Scientist: The target is an HTH arsR-type domain-containing protein, with this sequence: MENNSCIRQQADIEQIDRCKESVSELDESFDYLANGLSLVGNSVRLKILYLLFIEKRLCVCDLSDILGMNISAISQHLRKMKDRNLLETERDAQTIFYSLTAEYEKLLNPFFEILDKNKILETI

The starting binder is: NPEQARLFIMLTAAGIGILKDLKRRTEKSKKVSDKERAENVAFVEKAIKQSTDLLEEAIAKAAQ

Structure prediction before any mutation:
């Protein structure tokens, strides 16, 4: 325990108690925000979203082969994104294809265009 | 549905913040010519405009 690395002259107990209450009352809200932001703040999920943006639709087997990950791991990512309406599915014969929903295609478009066309992220 | 709309708005707003940071970094880049820097800044500004318009649209729809 690094108890010697924290120095203050006097604790503001009223401030600390107010902050404890605020954080506690917002616990579920913090979980909601963190879970929502992490949907696109994950490198594997961003790669899946990019592939679906470029190729329009892919099945889990395609994504597994492209990304070098097992089917189970890919399916878990796809489930998370589908449950939050980032992805939709279409059955074509015996295959289930995943694609971006229209609203998330619009949201992601400017980011993926930055990746593709100007290599801007390499210049900063 | 309201939960989906709220998530979409949150992610769009966070994305605009990221793009504005990218614009600042792009403006300060010493790795490219002045012409290339201006072109890159203009491209990022276009992305900010697109995302801002999308955010305004989503907020207006949610307020109906």
């Amino acid at each position: 325990m690094e108890n010697n690395s924290c120095i203050r002259q006097q604790a503001d107990i009223e401030q600390i108690d107010r902050c404890k209450e605020s954080v506690s009352e917002l616990d579920e809200s913090f979980d909601y925000l963190a879970n929502g932001l992490s949907l696109v703040g994950n490198s594997v999920r961003l790669k899946i979203l990019y592939l679906l943006f470029i190729e329009k639709r892919l099945c889990v087997c395609d994504l597994s082969d492209i990304l070098g990950m097992n089917i189970s791991a890919i399916s878990q990512h796809l489930r998370k994104m589908k449950d939050r309406n980032l992805l939709e599915t279409e059955r074509d014969a015996q295959t289930i294809f995943y694609s971006l929903t229209a609203e998330y295609e619009k949201l992601l478009n400017p980011f993926f265009e930055i990746l593709d066309k100007n290599k801007i992220l390499e210049t900063i | 549905n309201p939960e989906q709309a709220r998530l979409f708005i949150m992610l769009t707003a966070a994305g605009i913040g990221i793009l504005k940071d990218l614009k600042r970094r792009t403006e300060k880049s010493k790795k490219v010519s002045d012409k290339e820097r201006a072109e890159n800044v203009a491209f990022v500004e276009k992305a900010i405009k697109q995302s801002t318009d999308l955010l305004e649209e989503a907020i207006a729809k949610a307020a109906q």

Colleague: Every structure and binding outcome here is computed, with no affinity measurements behind it.

Scientist: How's binding affected by glutamine in place of the binder's Ala14?

Colleague: It isn't, really, in the prediction. Either residue only grazes the target's Leu37, so the longer side chain finds no new partner. The parent sequence stays.

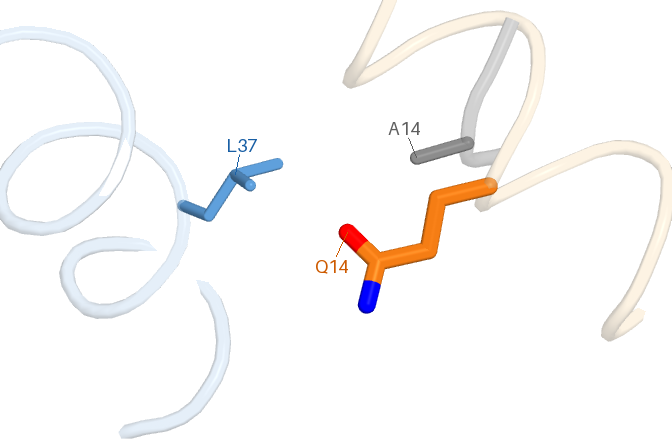
Glutamine replacing Ala14 near Leu37, with the old side chain gray, the new orange and target residues blue. Each close-up shows one of several predicted models, with close polar atoms joined by dashes; a bond that most other predictions lack is treated as absent in the text.

Scientist: Does that glutamine plus isoleucine in place of Thr26 compromise binding?

Colleague: No, it's predicted to match the parent, which stays. Ile26 rests against the target's Ile120 and Ile124, which threonine only brushed, but binder Leu22 loses Ile124, perhaps offsetting the gain.

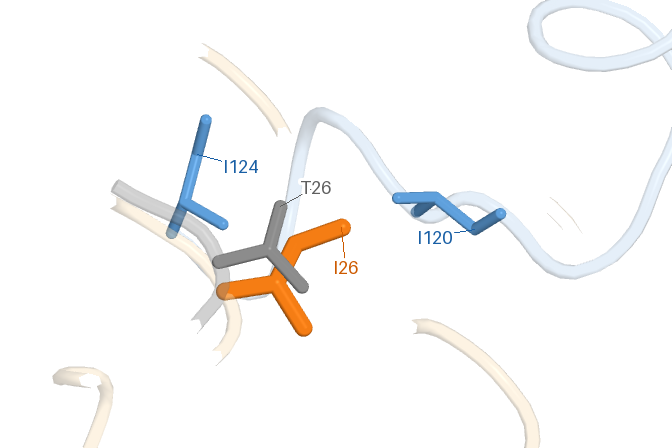
Isoleucine replacing Thr26, with target Ile120 and Ile124.

Scientist: True or false: phenylalanine in place of Leu7 would boost affinity.

Colleague: False; predicted affinity goes down. The ring keeps the target's Gly36 and Arg84 and adds Leu39 and Tyr104, but a backbone hydrogen bond to Tyr32 disappears. The Gln14 mutants lost that bond harmlessly, so the contacts don't fully explain the drop.

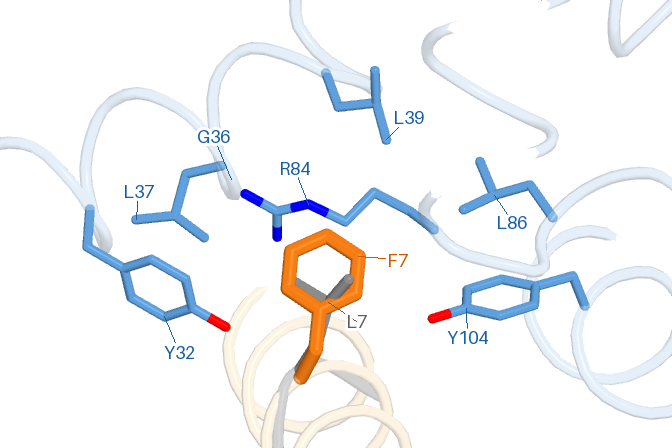
Phenylalanine replacing Leu7, with target residues including Tyr32, Leu39, Arg84 and Tyr104.

Scientist: What do aspartate in place of Leu7 and methionine in place of Leu22 do to binding?

Colleague: They weaken predicted binding. Asp7 forms a salt bridge with the target's Arg84 but gives up Gly36 and Tyr32, while Met22 loses Ile124. Lost packing may outweigh the charge pairing, though neither mutation can be blamed alone.

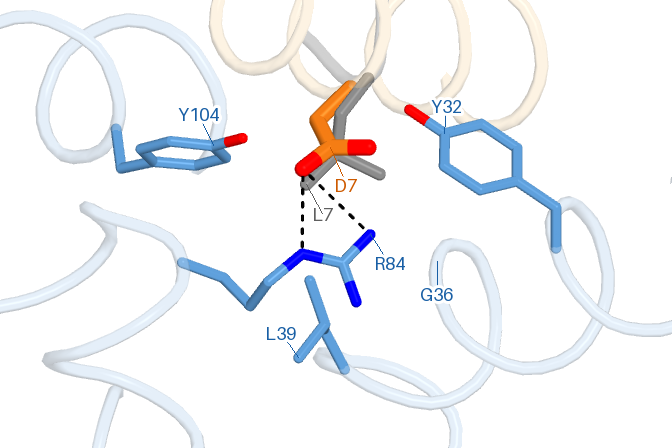
Aspartate replacing Leu7, with target residues including Tyr32, Gly36 and Arg84.

Scientist: Explain briefly how phenylalanine in place of Leu7, together with glutamine in place of Ala14, changes binding.

Colleague: The pair boosts predicted binding and becomes the parent sequence. Phe7 lies against the target's Leu39, Arg84 and Tyr104, Gln14 now reaches Leu39, and binder Ile18 gains Gly36 and Leu37. Neither mutation helped alone, so together they may seat the first helix differently.

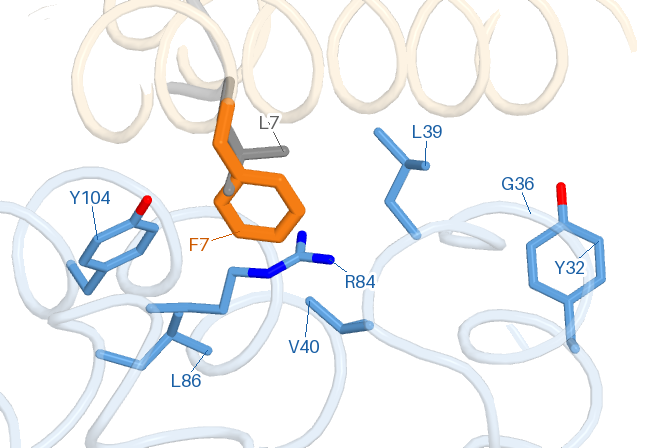
Phenylalanine replacing Leu7, with target residues including Leu39, Arg84 and Tyr104.

Scientist: Any binding penalty from glutamine in place of Leu22?

Colleague: Yes, a large predicted penalty, with no reliable placement on the target. Leucine nestled among the target's Ile114, Ile120, Leu121 and Ile124, a greasy cluster that probably can't satisfy an amide's hydrogen-bonding needs.

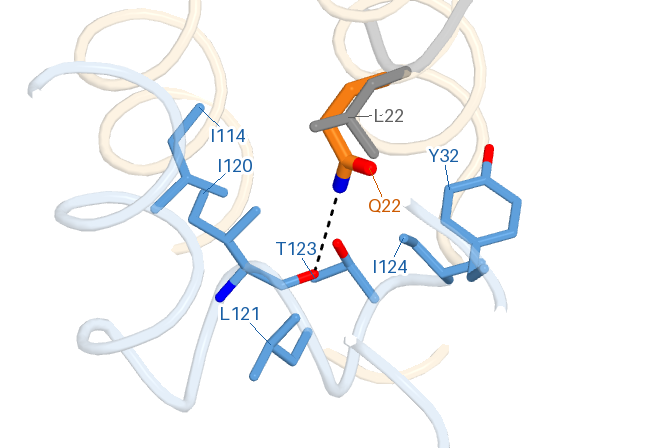
Glutamine replacing Leu22, with target residues including Ile114, Ile120, Leu121 and Ile124.

Scientist: How's binding affected by glutamate in place of Phe8 and valine in place of Ala47?

Colleague: Very negatively in the prediction, which leaves the complex uncertain. Phe8 covered the target's Glu103, Tyr104 and Leu107, and glutamate would bring like charges together. Ala47 only skimmed the target's Pro110 and Ile114, and valine's share of the damage is unclear.

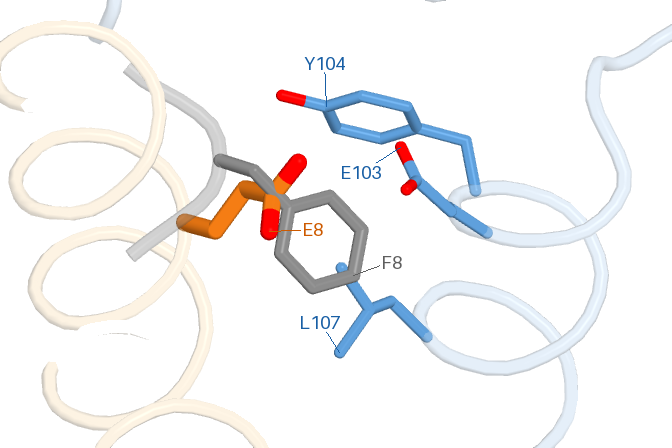
Glutamate replacing Phe8, with target Glu103, Tyr104 and Leu107.

Scientist: Do isoleucine in place of Phe8 and methionine in place of Leu11 compromise binding?

Colleague: Yes, severely; no dependable binding arrangement is predicted. Both original residues touched the target's Tyr104 and Leu107. The replacements are still hydrophobic, so shape probably matters here, though either mutation could be responsible.

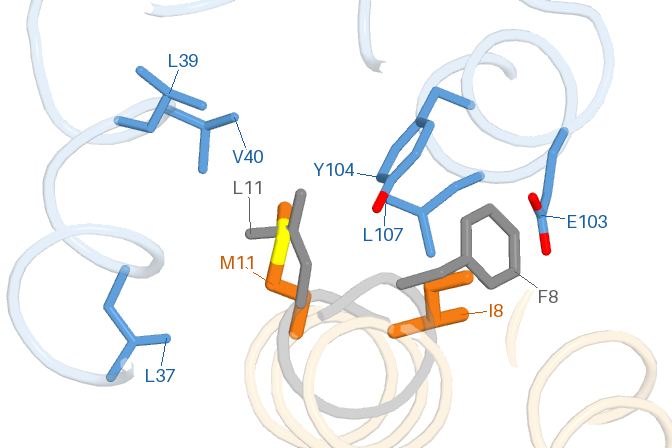
Isoleucine replacing Phe8 and methionine replacing Leu11, with target residues including Val40, Tyr104 and Leu107.

Scientist: True or false: glutamate in place of Thr26 would boost affinity.

Colleague: False; predicted affinity falls sharply, and the binder's position becomes uncertain. Threonine hardly met the target's Ile120 and Ile124, so lost contacts explain little. Isoleucine was tolerated earlier, suggesting that charge is unwelcome beside these nonpolar residues.

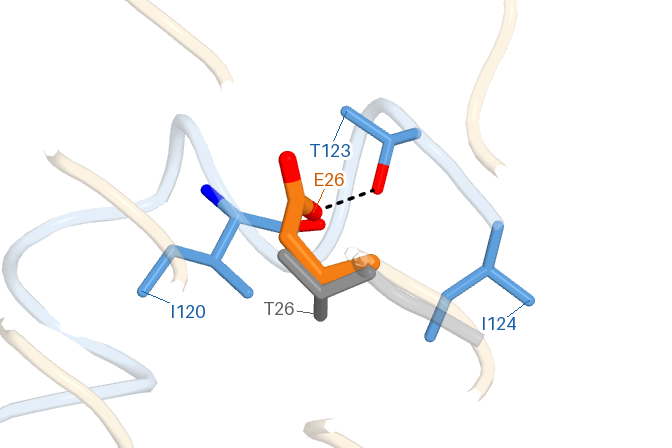
Glutamate replacing Thr26, with target Ile120, Thr123 and Ile124.

Scientist: What do aspartate in place of Phe8 and histidine in place of Leu22 do to binding?

Colleague: They greatly weaken predicted binding, leaving no trustworthy complex. Polar groups replace both the ring against the target's Tyr104 and Leu107 and the leucine against Ile114 and Leu121. Either change could plausibly be enough.

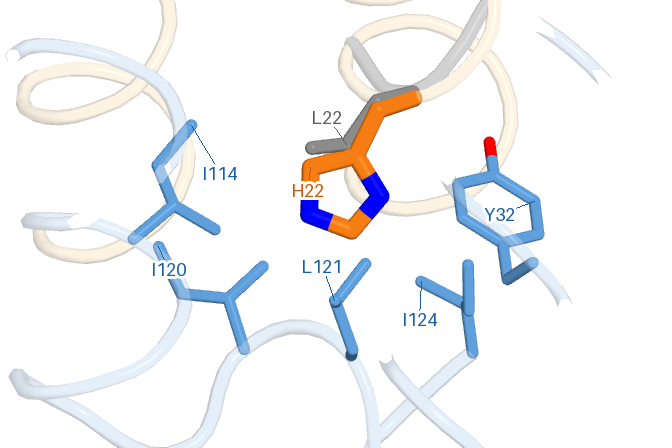
Histidine replacing Leu22, laid onto the parent's pose, with target residues including Ile114, Leu121 and Ile124.

Scientist: Explain briefly how arginine in place of Leu11 changes binding.

Colleague: It badly erodes predicted binding, and no convincing fit emerges. Leucine sat against the target's Val40, Tyr104 and Leu107, where a long, charged side chain probably lacks both room and a partner.

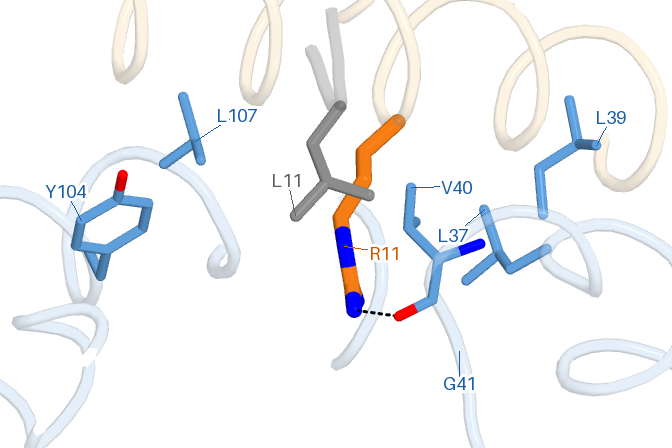
Arginine replacing Leu11, with target residues including Val40, Tyr104 and Leu107.

Scientist: Any binding penalty from valine in place of Leu11?

Colleague: None; it's a predicted bonus, and this mutant becomes the parent sequence. Valine keeps the target's Leu107 and trades Val40 and Tyr104 for Leu39. Binder Gln14 gains Gly36 and Leu37, and binder Gln4 regains Asn85. A smaller nonpolar side chain may let the helix settle more snugly.

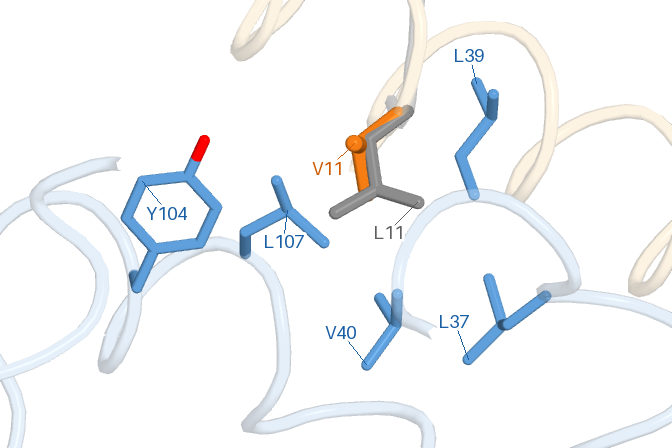
Valine replacing Leu11, with target residues including Leu39, Val40, Tyr104 and Leu107.

Scientist: How's binding affected by phenylalanine in place of Arg25?

Colleague: It isn't much, by prediction, so the parent stays. Both side chains lean on the target's Ile124, suggesting that the ring simply stands in for arginine's nonpolar stem.

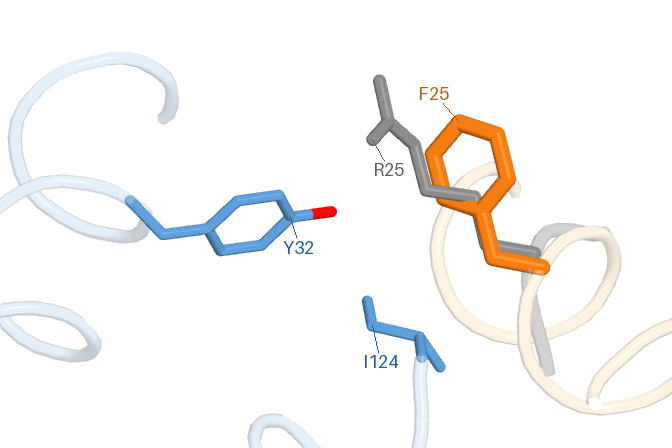
Phenylalanine replacing Arg25, with target Tyr32 and Ile124.

Scientist: Do leucine in place of Phe7 and methionine in place of Phe43 compromise binding?

Colleague: Yes, heavily, in the prediction. Leu7 keeps the target's Leu39 and Arg84, but Met43 loses Glu113 and Ile114. Binder Gln14 also loses Gly36, Leu37 and its hydrogen bond to Leu39's backbone. Both rings may help position the binder, but their effects can't be separated.

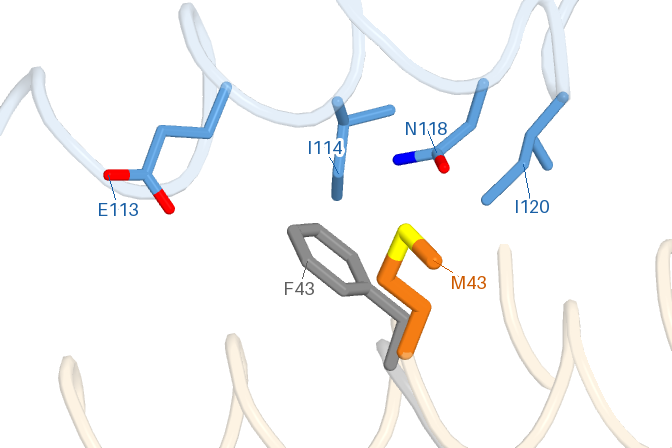
Methionine replacing Phe43, with target Glu113, Ile114, Asn118 and Ile120.

Scientist: True or false: alanine in place of Gly15 would boost affinity.

Colleague: False; predicted affinity goes down. The added methyl presses on the target's Phe111, which glycine scarcely reached, but neighboring Gln14 loses its Gly36 and Leu37 contacts and its bond to Leu39's backbone. Even this little bulk may wedge the helix away.

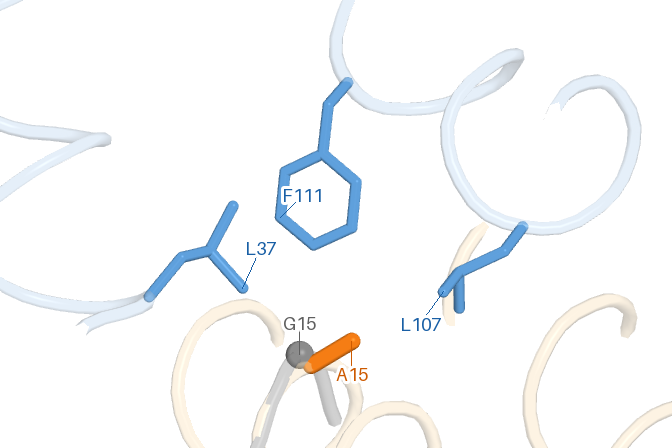
Alanine replacing Gly15, with target Leu37, Leu107 and Phe111.

Scientist: What does glutamine in place of Ser29 do to binding?

Colleague: It weakens predicted binding considerably. This loop serine hydrogen-bonded to the backbone of the target's Thr123. Glutamine bonds to Thr123 and Ile120's backbone, but binder Lys31 and Val32 lose their packing against Thr123. The longer side chain may displace the loop.

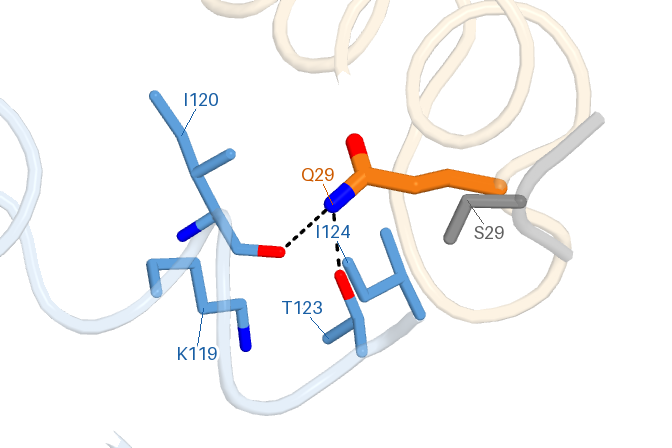
Glutamine replacing Ser29, with target Lys119, Ile120, Thr123 and Ile124.

Scientist: Which design comes out best overall?

Colleague: The one carrying Phe7, Val11 and Gln14, with a confidently modelled interface and far better predicted binding than the start: NPEQARFFIMVTAQGIGILKDLKRRTEKSKKVSDKERAENVAFVEKAIKQSTDLLEEAIAKAAQ

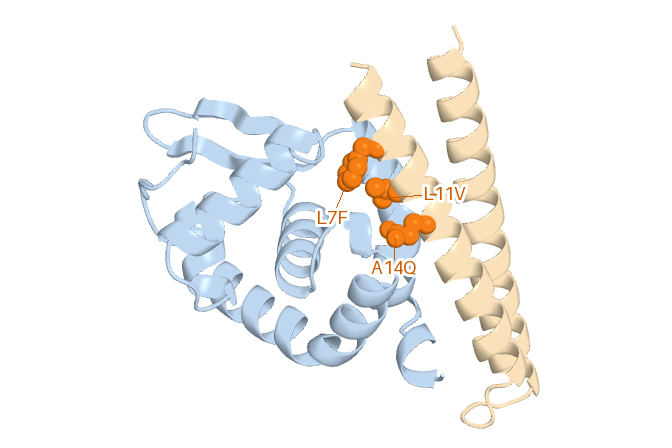
The final complex, with the target pale blue, the binder pale orange and the changed side chains as orange spheres.

Scientist: So what does this target want from a binder?

Colleague: The predictions favor a closely fitted, mostly nonpolar face. On the binder's first helix, that means Phe8 against the target's Tyr104 and Leu107, compact Val11 against Leu39 and Leu107, and glycine at 15. Phe7, by the target's Leu39 and Arg84, is favored in partnership with Gln14, which hydrogen-bonds to target Ser38 and Leu39.

Further along, they favor binder Leu22 and Phe43 against the hydrophobic cluster around the target's Ile114, and short Ser29 bonding to Thr123's backbone. Binder position 25 is more forgiving.

They argue against charge at binder positions 8, 11 and 26, polar groups at 22, and extra bulk at 15 or 29, though the evidence at 8 and 43 comes only from paired mutations. A new contact may not pay off if it costs the neighbors theirs.